Side-chain substitutions in a minibinder against an L7Ae family protein

The target was a ribosomal protein of the L7Ae family from Actinomycetes.

Target sequence: MVRIVRSPDGLIRVDPAAALPGRGAWIHPDAGCVQRARTRRALARAFRNGNVADDVWEDVEELIDTQ

Starting binder sequence: DRAERLYRRILRDARRLGFSPAVRAQFRFYGRRAQRAARTGRRPAAVRRSLGIFDLLARLVRRHSSSPAARRAARLLRELKDAFEERVDEIAAQ

Predicted structure:
Amino acid sequence: MVRIVRSPDGLIRVDPAAALPGRGAWIHPDAGCVQRARTRRALARAFRNGNVADDVWEDVEELIDTQ
Amino acid sequence: DRAERLYRRILRDARRLGFSPAVRAQFRFYGRRAQRAARTGRRPAAVRRSLGIFDLLARLVRRHSSSPAARRAARLLRELKDAFEERVDEIAAQ
């Protein structure tokens, strides 16, 4: 699972080691699951934020590419 | 390049600086990301905001230890953030 966190500074970030403080959400670490979560706006729903930046999704994709 | 030299120094010294494996993994991921983002010159305000991760890592390091090594690590992480911010601004201005 890849953890995504809303940090105390308000920014949504990937959390490669699941150790950053803040409220978290998790995505299965494969390309299909990531694409479905992106298409269905899973992070926007999880964090109640309508604008999850594209760079967060790029970070998720980079993290799963380095498995 | 000051940012790259600091990044490599911190990564090389991670054990001596007291980084847990988790903190080291976070540092390596975001350091590589910062290097790539700075080189593009794109979206400098967004890149600068993302560099706040190094402040978070500095706080994590200090939260788990008050040793002189932890204080040095936190200081170096903040210096790295500053160095990346300077590089981002420098490239965006070209």

All structures and binding outcomes described here were predicted by computation, and none was measured in an assay.

1. The first step substituted L to D at position 56, and the variant was predicted to bind the target worse. On binder helix 3, L56 had lightly touched target S7, P8 and R13. The variant could not be placed confidently on the target, so its contacts were unknown. Aspartate may have been costly to shield from water, and it favors helices less than leucine does. The starting design remained the parent sequence.

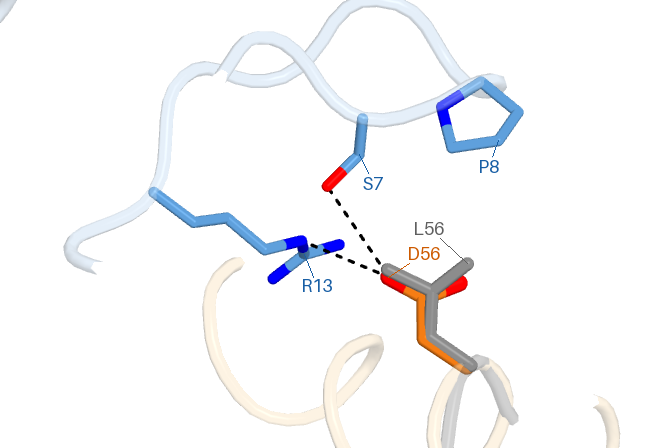
L to D at position 56, with the old side chain in gray, the new one in orange, and target S7, P8 and R13 in blue. Dashes in these pictures mark polar contacts in a single prediction; the discussion ignores those that don't recur across predictions.

2. The effect of A to L at position 22 was to reduce predicted target engagement relative to the parent sequence. A22, on binder helix 2, had grazed target loop residues A17 and A19. No reliable pose emerged with leucine, perhaps because there was little room beside this loop, and alanine was retained.

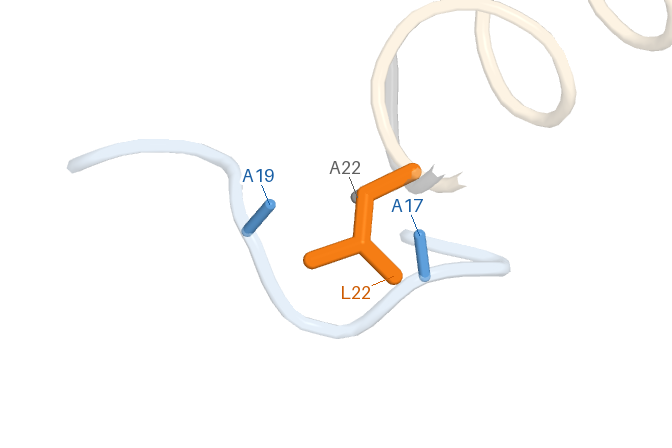
A to L at position 22, beside target A17 and A19.

3. Two substitutions were made, A to M at position 22 and L to P at position 56, and the outcome was a decline in predicted binding. Both original residues had made only glancing contacts, and the variant's placement was uncertain. Methionine may have crowded target A17 and A19, while proline, lacking a backbone amide hydrogen, may have distorted binder helix 3. Neither was kept.

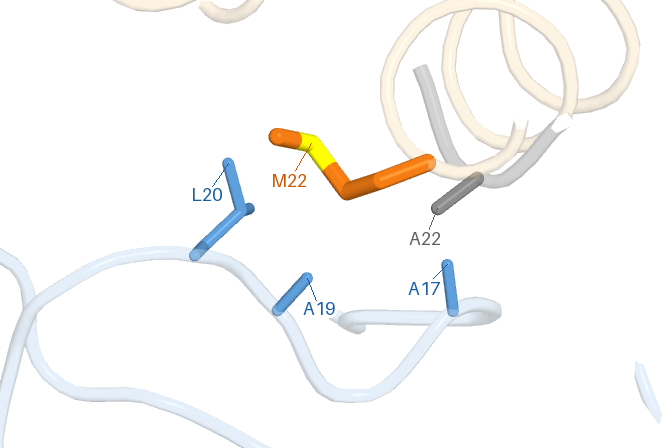
A to M at position 22, beside target A17, A19 and L20.

4. Compared with the parent sequence, the binder carrying F to R at position 29, Y to W at position 30, L to R at position 60 and R to W at position 63 showed a large loss of predicted affinity. Binder F29 had rested against target P16, D59 and L63, and Y30 had hydrogen-bonded to the backbone of target V14. Binder L60 had covered target P21, whereas binder R63 had no lasting contact. Putting charges on two nonpolar patches plausibly hurt, but the discarded variant gave no dependable pose to show this.

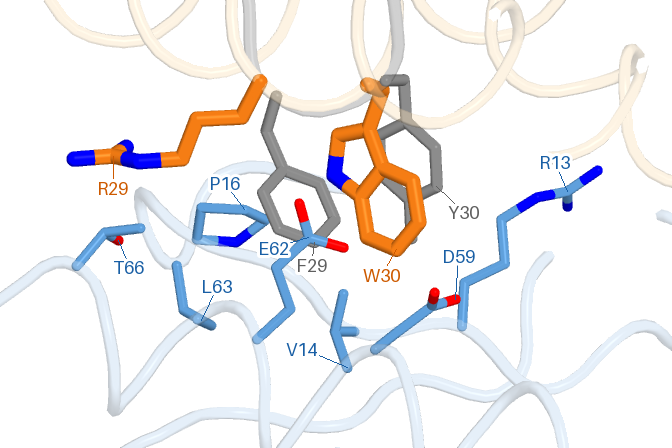
Y to W at position 30 and F to R at position 29, overlaid on the parent pose near target V14, P16, D59 and L63.

5. With Q to K at position 26 and Y to R at position 30, modelled binding was far worse. Q26, on binder helix 2, had hydrogen-bonded to target D15 and lain against D15, P16 and L20. Although a positive charge might seem suited to D15, two long cationic side chains may have fitted this partly nonpolar surface poorly. Their contacts could not be assigned, and the parent sequence stood.

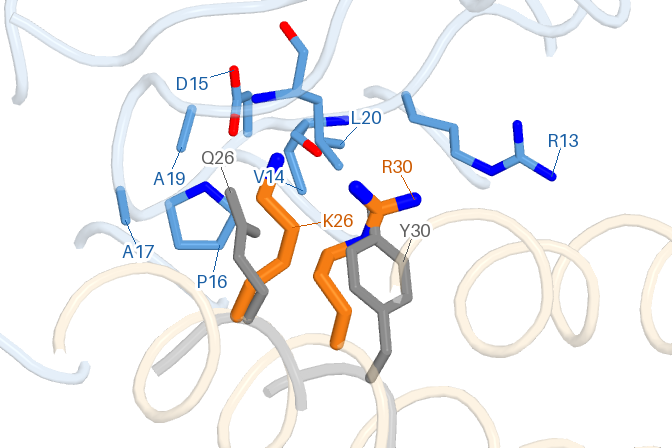
Q to K at position 26 and Y to R at position 30, overlaid on the parent pose near target V14, D15, P16 and L20.

6. The variant with Q to R at position 26 and L to W at position 56 was expected to bind the target far worse. Larger residues replaced both the amide that bonded to target D15 and the leucine near target S7, P8 and R13. Crowding at either site could explain the lack of a settled pose. The pair was dropped.

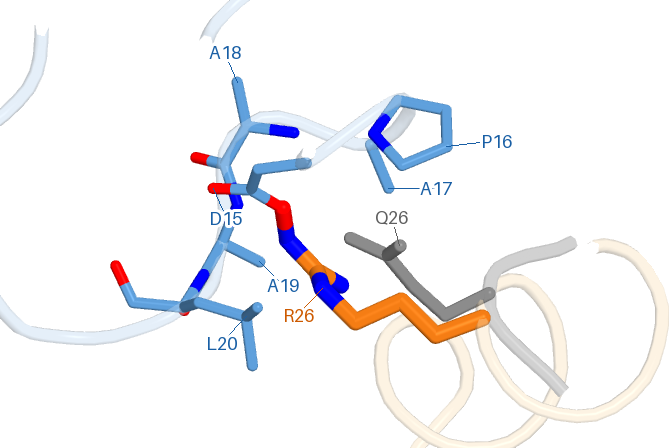
Q to R at position 26, beside the target loop from D15 to L20.

7. Together, Q to L at position 26 and I to Y at position 53 reduced computed target engagement. Leucine could not reproduce the side-chain hydrogen bond to target D15. On binder helix 3, I53 had nestled against target R13 and L20, where a tyrosine ring may have been too large. With no trustworthy pose, the two effects could not be separated, and neither substitution was carried forward.

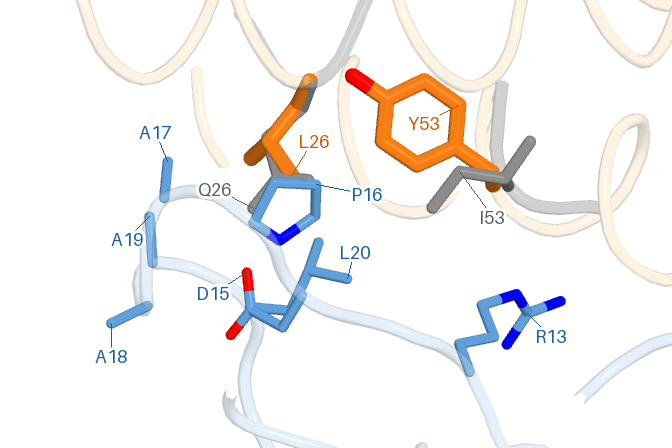
Q to L at position 26 and I to Y at position 53, near target R13, D15 and L20.

8. This step combined A to F at position 22, F to I at position 29, Y to W at position 30 and R to Q at position 33, and predicted binding declined. R33, on binder helix 2, had formed salt bridges with target D55 and D59, which neutral glutamine could not do. The other substitutions reshaped the same helix opposite target V14, P16 and A17. The new contacts were unresolved, and all four were set aside.

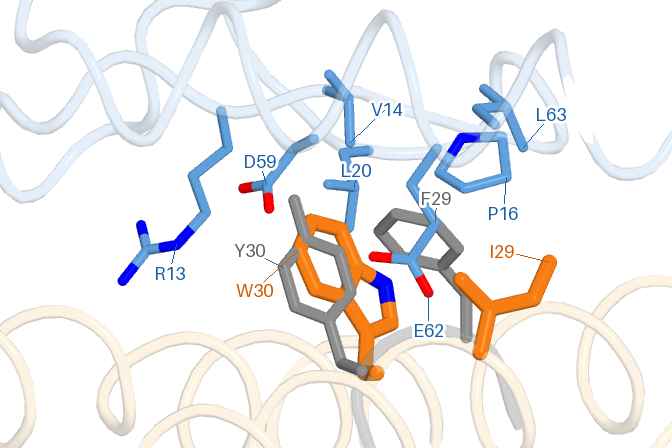
F to I at position 29 and Y to W at position 30, overlaid on the parent pose near target V14, P16, D59 and L63.

9. Relative to the parent sequence, the binder carrying Q to E at position 26, Y to M at position 30, L to H at position 56 and L to W at position 60 lost predicted affinity. Glutamate may have repelled target D15, and methionine lacked tyrosine's hydroxyl for bonding to the target V14 backbone. Rings also replaced the leucines near target R13 and P21. No clear binding arrangement emerged, and the variant was not retained.

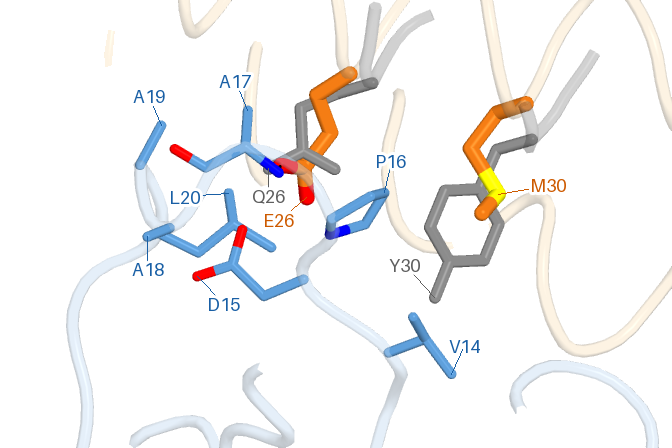
Q to E at position 26 and Y to M at position 30, near target V14, D15 and P16.

10. Under F to Q at position 29, R to M at position 33, R to K at position 49 and L to R at position 56, computed binding was far worse. The variant gave up both the ring against target P16 and L63 and the charge paired with target D55 and D59. These losses probably mattered more than replacing binder R49 and L56, which had only brushed the target, although the new pose was indeterminate. The parent sequence was unchanged.

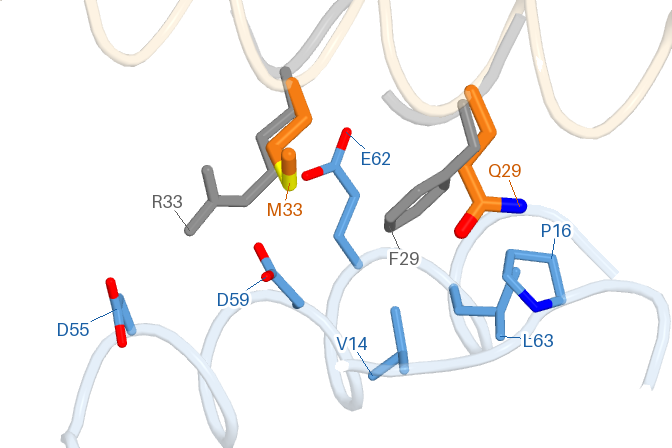
F to Q at position 29 and R to M at position 33, overlaid on the parent pose near target P16, D55, D59 and L63.

11. The variant with Q to N at position 26 was predicted to bind the target better. Asparagine, one methylene shorter, gave up glutamine's packing against target D15, P16 and L20, but kept the hydrogen bond to D15 and added one to the backbone of target A17. The shorter neutral amide apparently matched the polar groups of this loop more closely. This variant became the parent sequence.

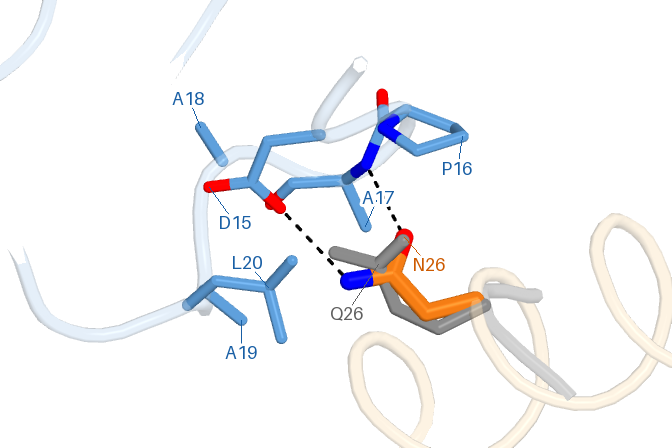
Q to N at position 26, beside target D15, P16, A17 and L20.

12. The joint effect of R to Q at position 32, R to M at position 33, R to P at position 43 and S to D at position 50 was a sharp reduction in predicted engagement. Binder R32 had no persistent contact, but R33 had paired with target D55 and D59, and binder loop residue R43 with target E58. The backbone of binder S50 had hydrogen-bonded to target R13. Losing positive charge opposite an acidic helix was a likely cause, though the variant could not be positioned reliably. It was discarded.

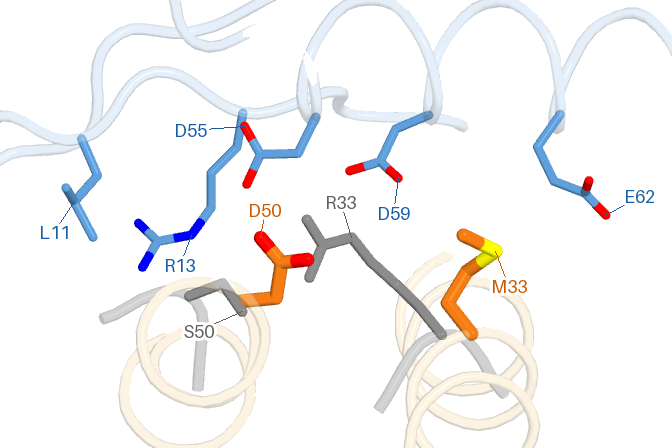
R to M at position 33 and S to D at position 50, near target R13, D55 and D59.

13. The binder received A to V at position 22, F to A at position 29, R to G at position 33 and L to Y at position 60, and the outcome was a steep decline in modelled binding. Binder A22 and L60 had only skimmed the target in this parent. Removing the F29 ring and the R33 salt bridges probably cost more, and glycine may also have loosened binder helix 2. No credible pose was found, and nothing was kept.

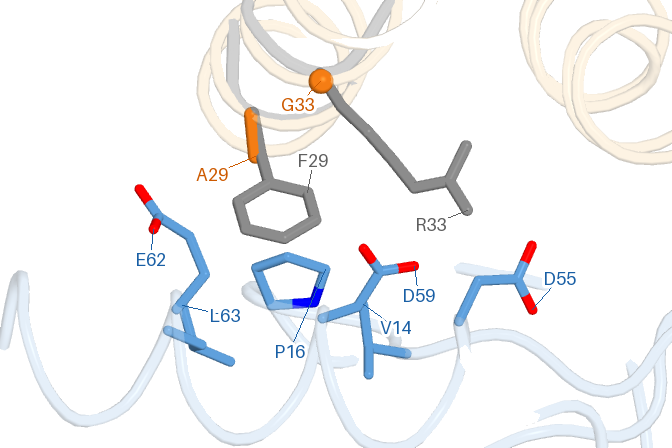
F to A at position 29 and R to G at position 33, overlaid on the parent pose near target P16, D55, D59 and L63.

14. In comparison with the parent sequence, the binder carrying Y to E at position 30 and A to R at position 37 gained predicted affinity. A37, on binder helix 2, had made no steady contact, whereas R37 formed salt bridges with target E58, D59 and E62 and hydrogen-bonded to the target D55 backbone. Binder E30 lost the hydrogen bond to target V14 and only grazed it, while binder L56 gained packing against target L20. The contacts suggested that arginine drove the gain, although it was not tested alone. Both substitutions entered the parent sequence.

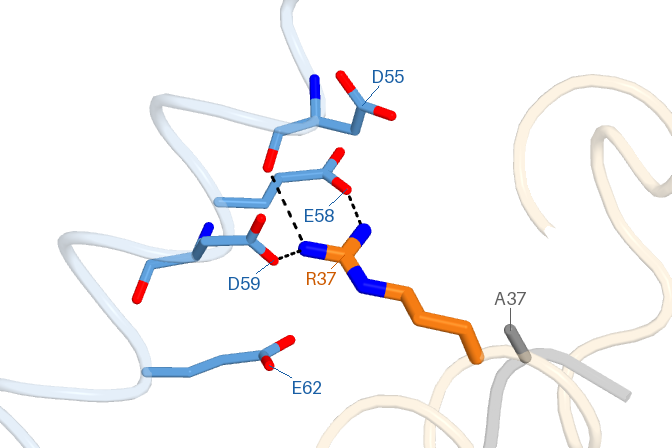
A to R at position 37, opposite target D55, E58, D59 and E62.

15. With N to D at position 26 and R to A at position 71, predicted binding was far worse. Binder N26 had hydrogen-bonded to target D15 and the A17 backbone. Aspartate, though similar in shape, lacked the amide donor and may have repelled D15. R71, on binder helix 4, had no stable target contact, but an indirect effect remained possible. The variant had no well-defined pose and was dropped.

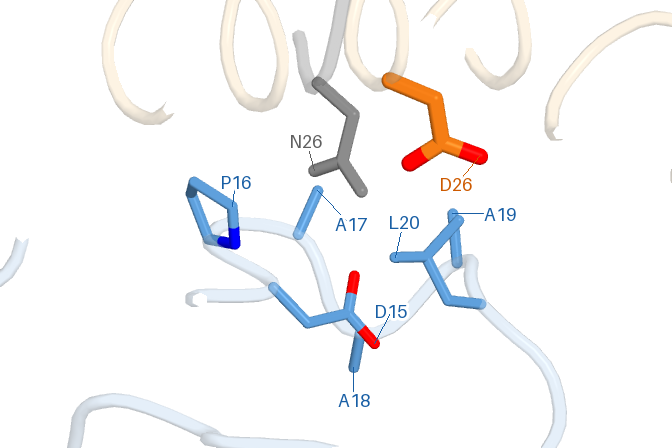
N to D at position 26, overlaid on the parent pose near target D15 and A17.

16. The combination of A to K at position 25, F to L at position 27, E to Y at position 30 and A to G at position 45 improved predicted target engagement. Binder A25 had scarcely reached target A17, whereas K25 lay against P16 and A17, presumably through its methylene groups. The restored Y30 hydrogen-bonded to the target V14 backbone and packed against that residue. Binder positions 27 and 45 had no regular contact before or after. Elsewhere, binder F29 gained packing with target E62, L56 shifted from target L20 to R13, and L60 lost its packing against target P21. No substitution was isolated, and all four were kept.

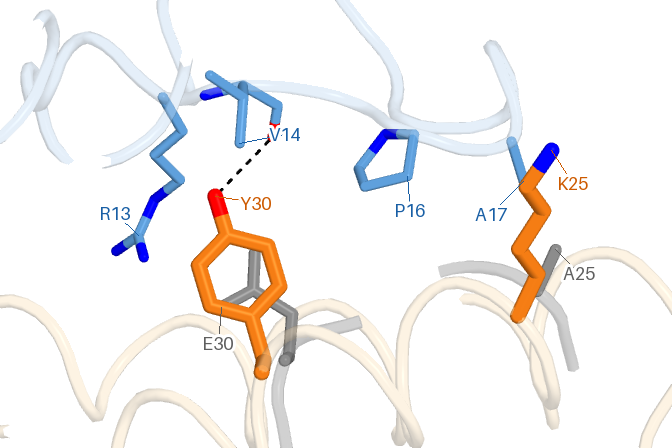
E to Y at position 30 and A to K at position 25, near target R13, V14, P16 and A17.

The design from step 16 was the best overall, with a confidently modelled interface and far better predicted binding than the start. It differed from the start in carrying K25, N26, L27, R37 and G45.

Final binder sequence: DRAERLYRRILRDARRLGFSPAVRKNLRFYGRRAQRRARTGRRPGAVRRSLGIFDLLARLVRRHSSSPAARRAARLLRELKDAFEERVDEIAAQ

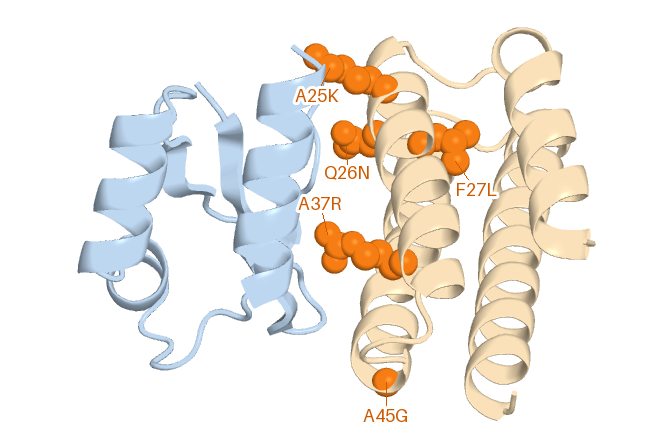
The final complex, with the target in pale blue, the binder in pale orange and the side chains that differ from the start as orange spheres.

The predictions favored an interface carried mainly by binder helix 2. Opposite the target's acidic helix, they favored arginines: binder R33 paired with target D55 and D59, R36 with E62, R37 with E58 and D59, and loop residue R43 with E58. Along target V14 to A17, they favored a short neutral amide at binder position 26, the only gain traced to a single substitution. Beside it, binder F29 spanned target V14, P16, D59, E62 and L63, Y30 bonded to the target V14 backbone, and K25 added packing, although one improved design lacked the tyrosine. On binder helix 3, aliphatic I53 and L56 lay against target R13, which also bonded to the binder S50 backbone.

The predictions disfavored leucine at binder position 22 and aspartate at position 56. On the weaker evidence of combined substitutions, they also disfavored other enlargements at position 22, charged or nonpolar residues at position 26, removal of the ring at position 29, and loss of the arginines facing the acidic helix.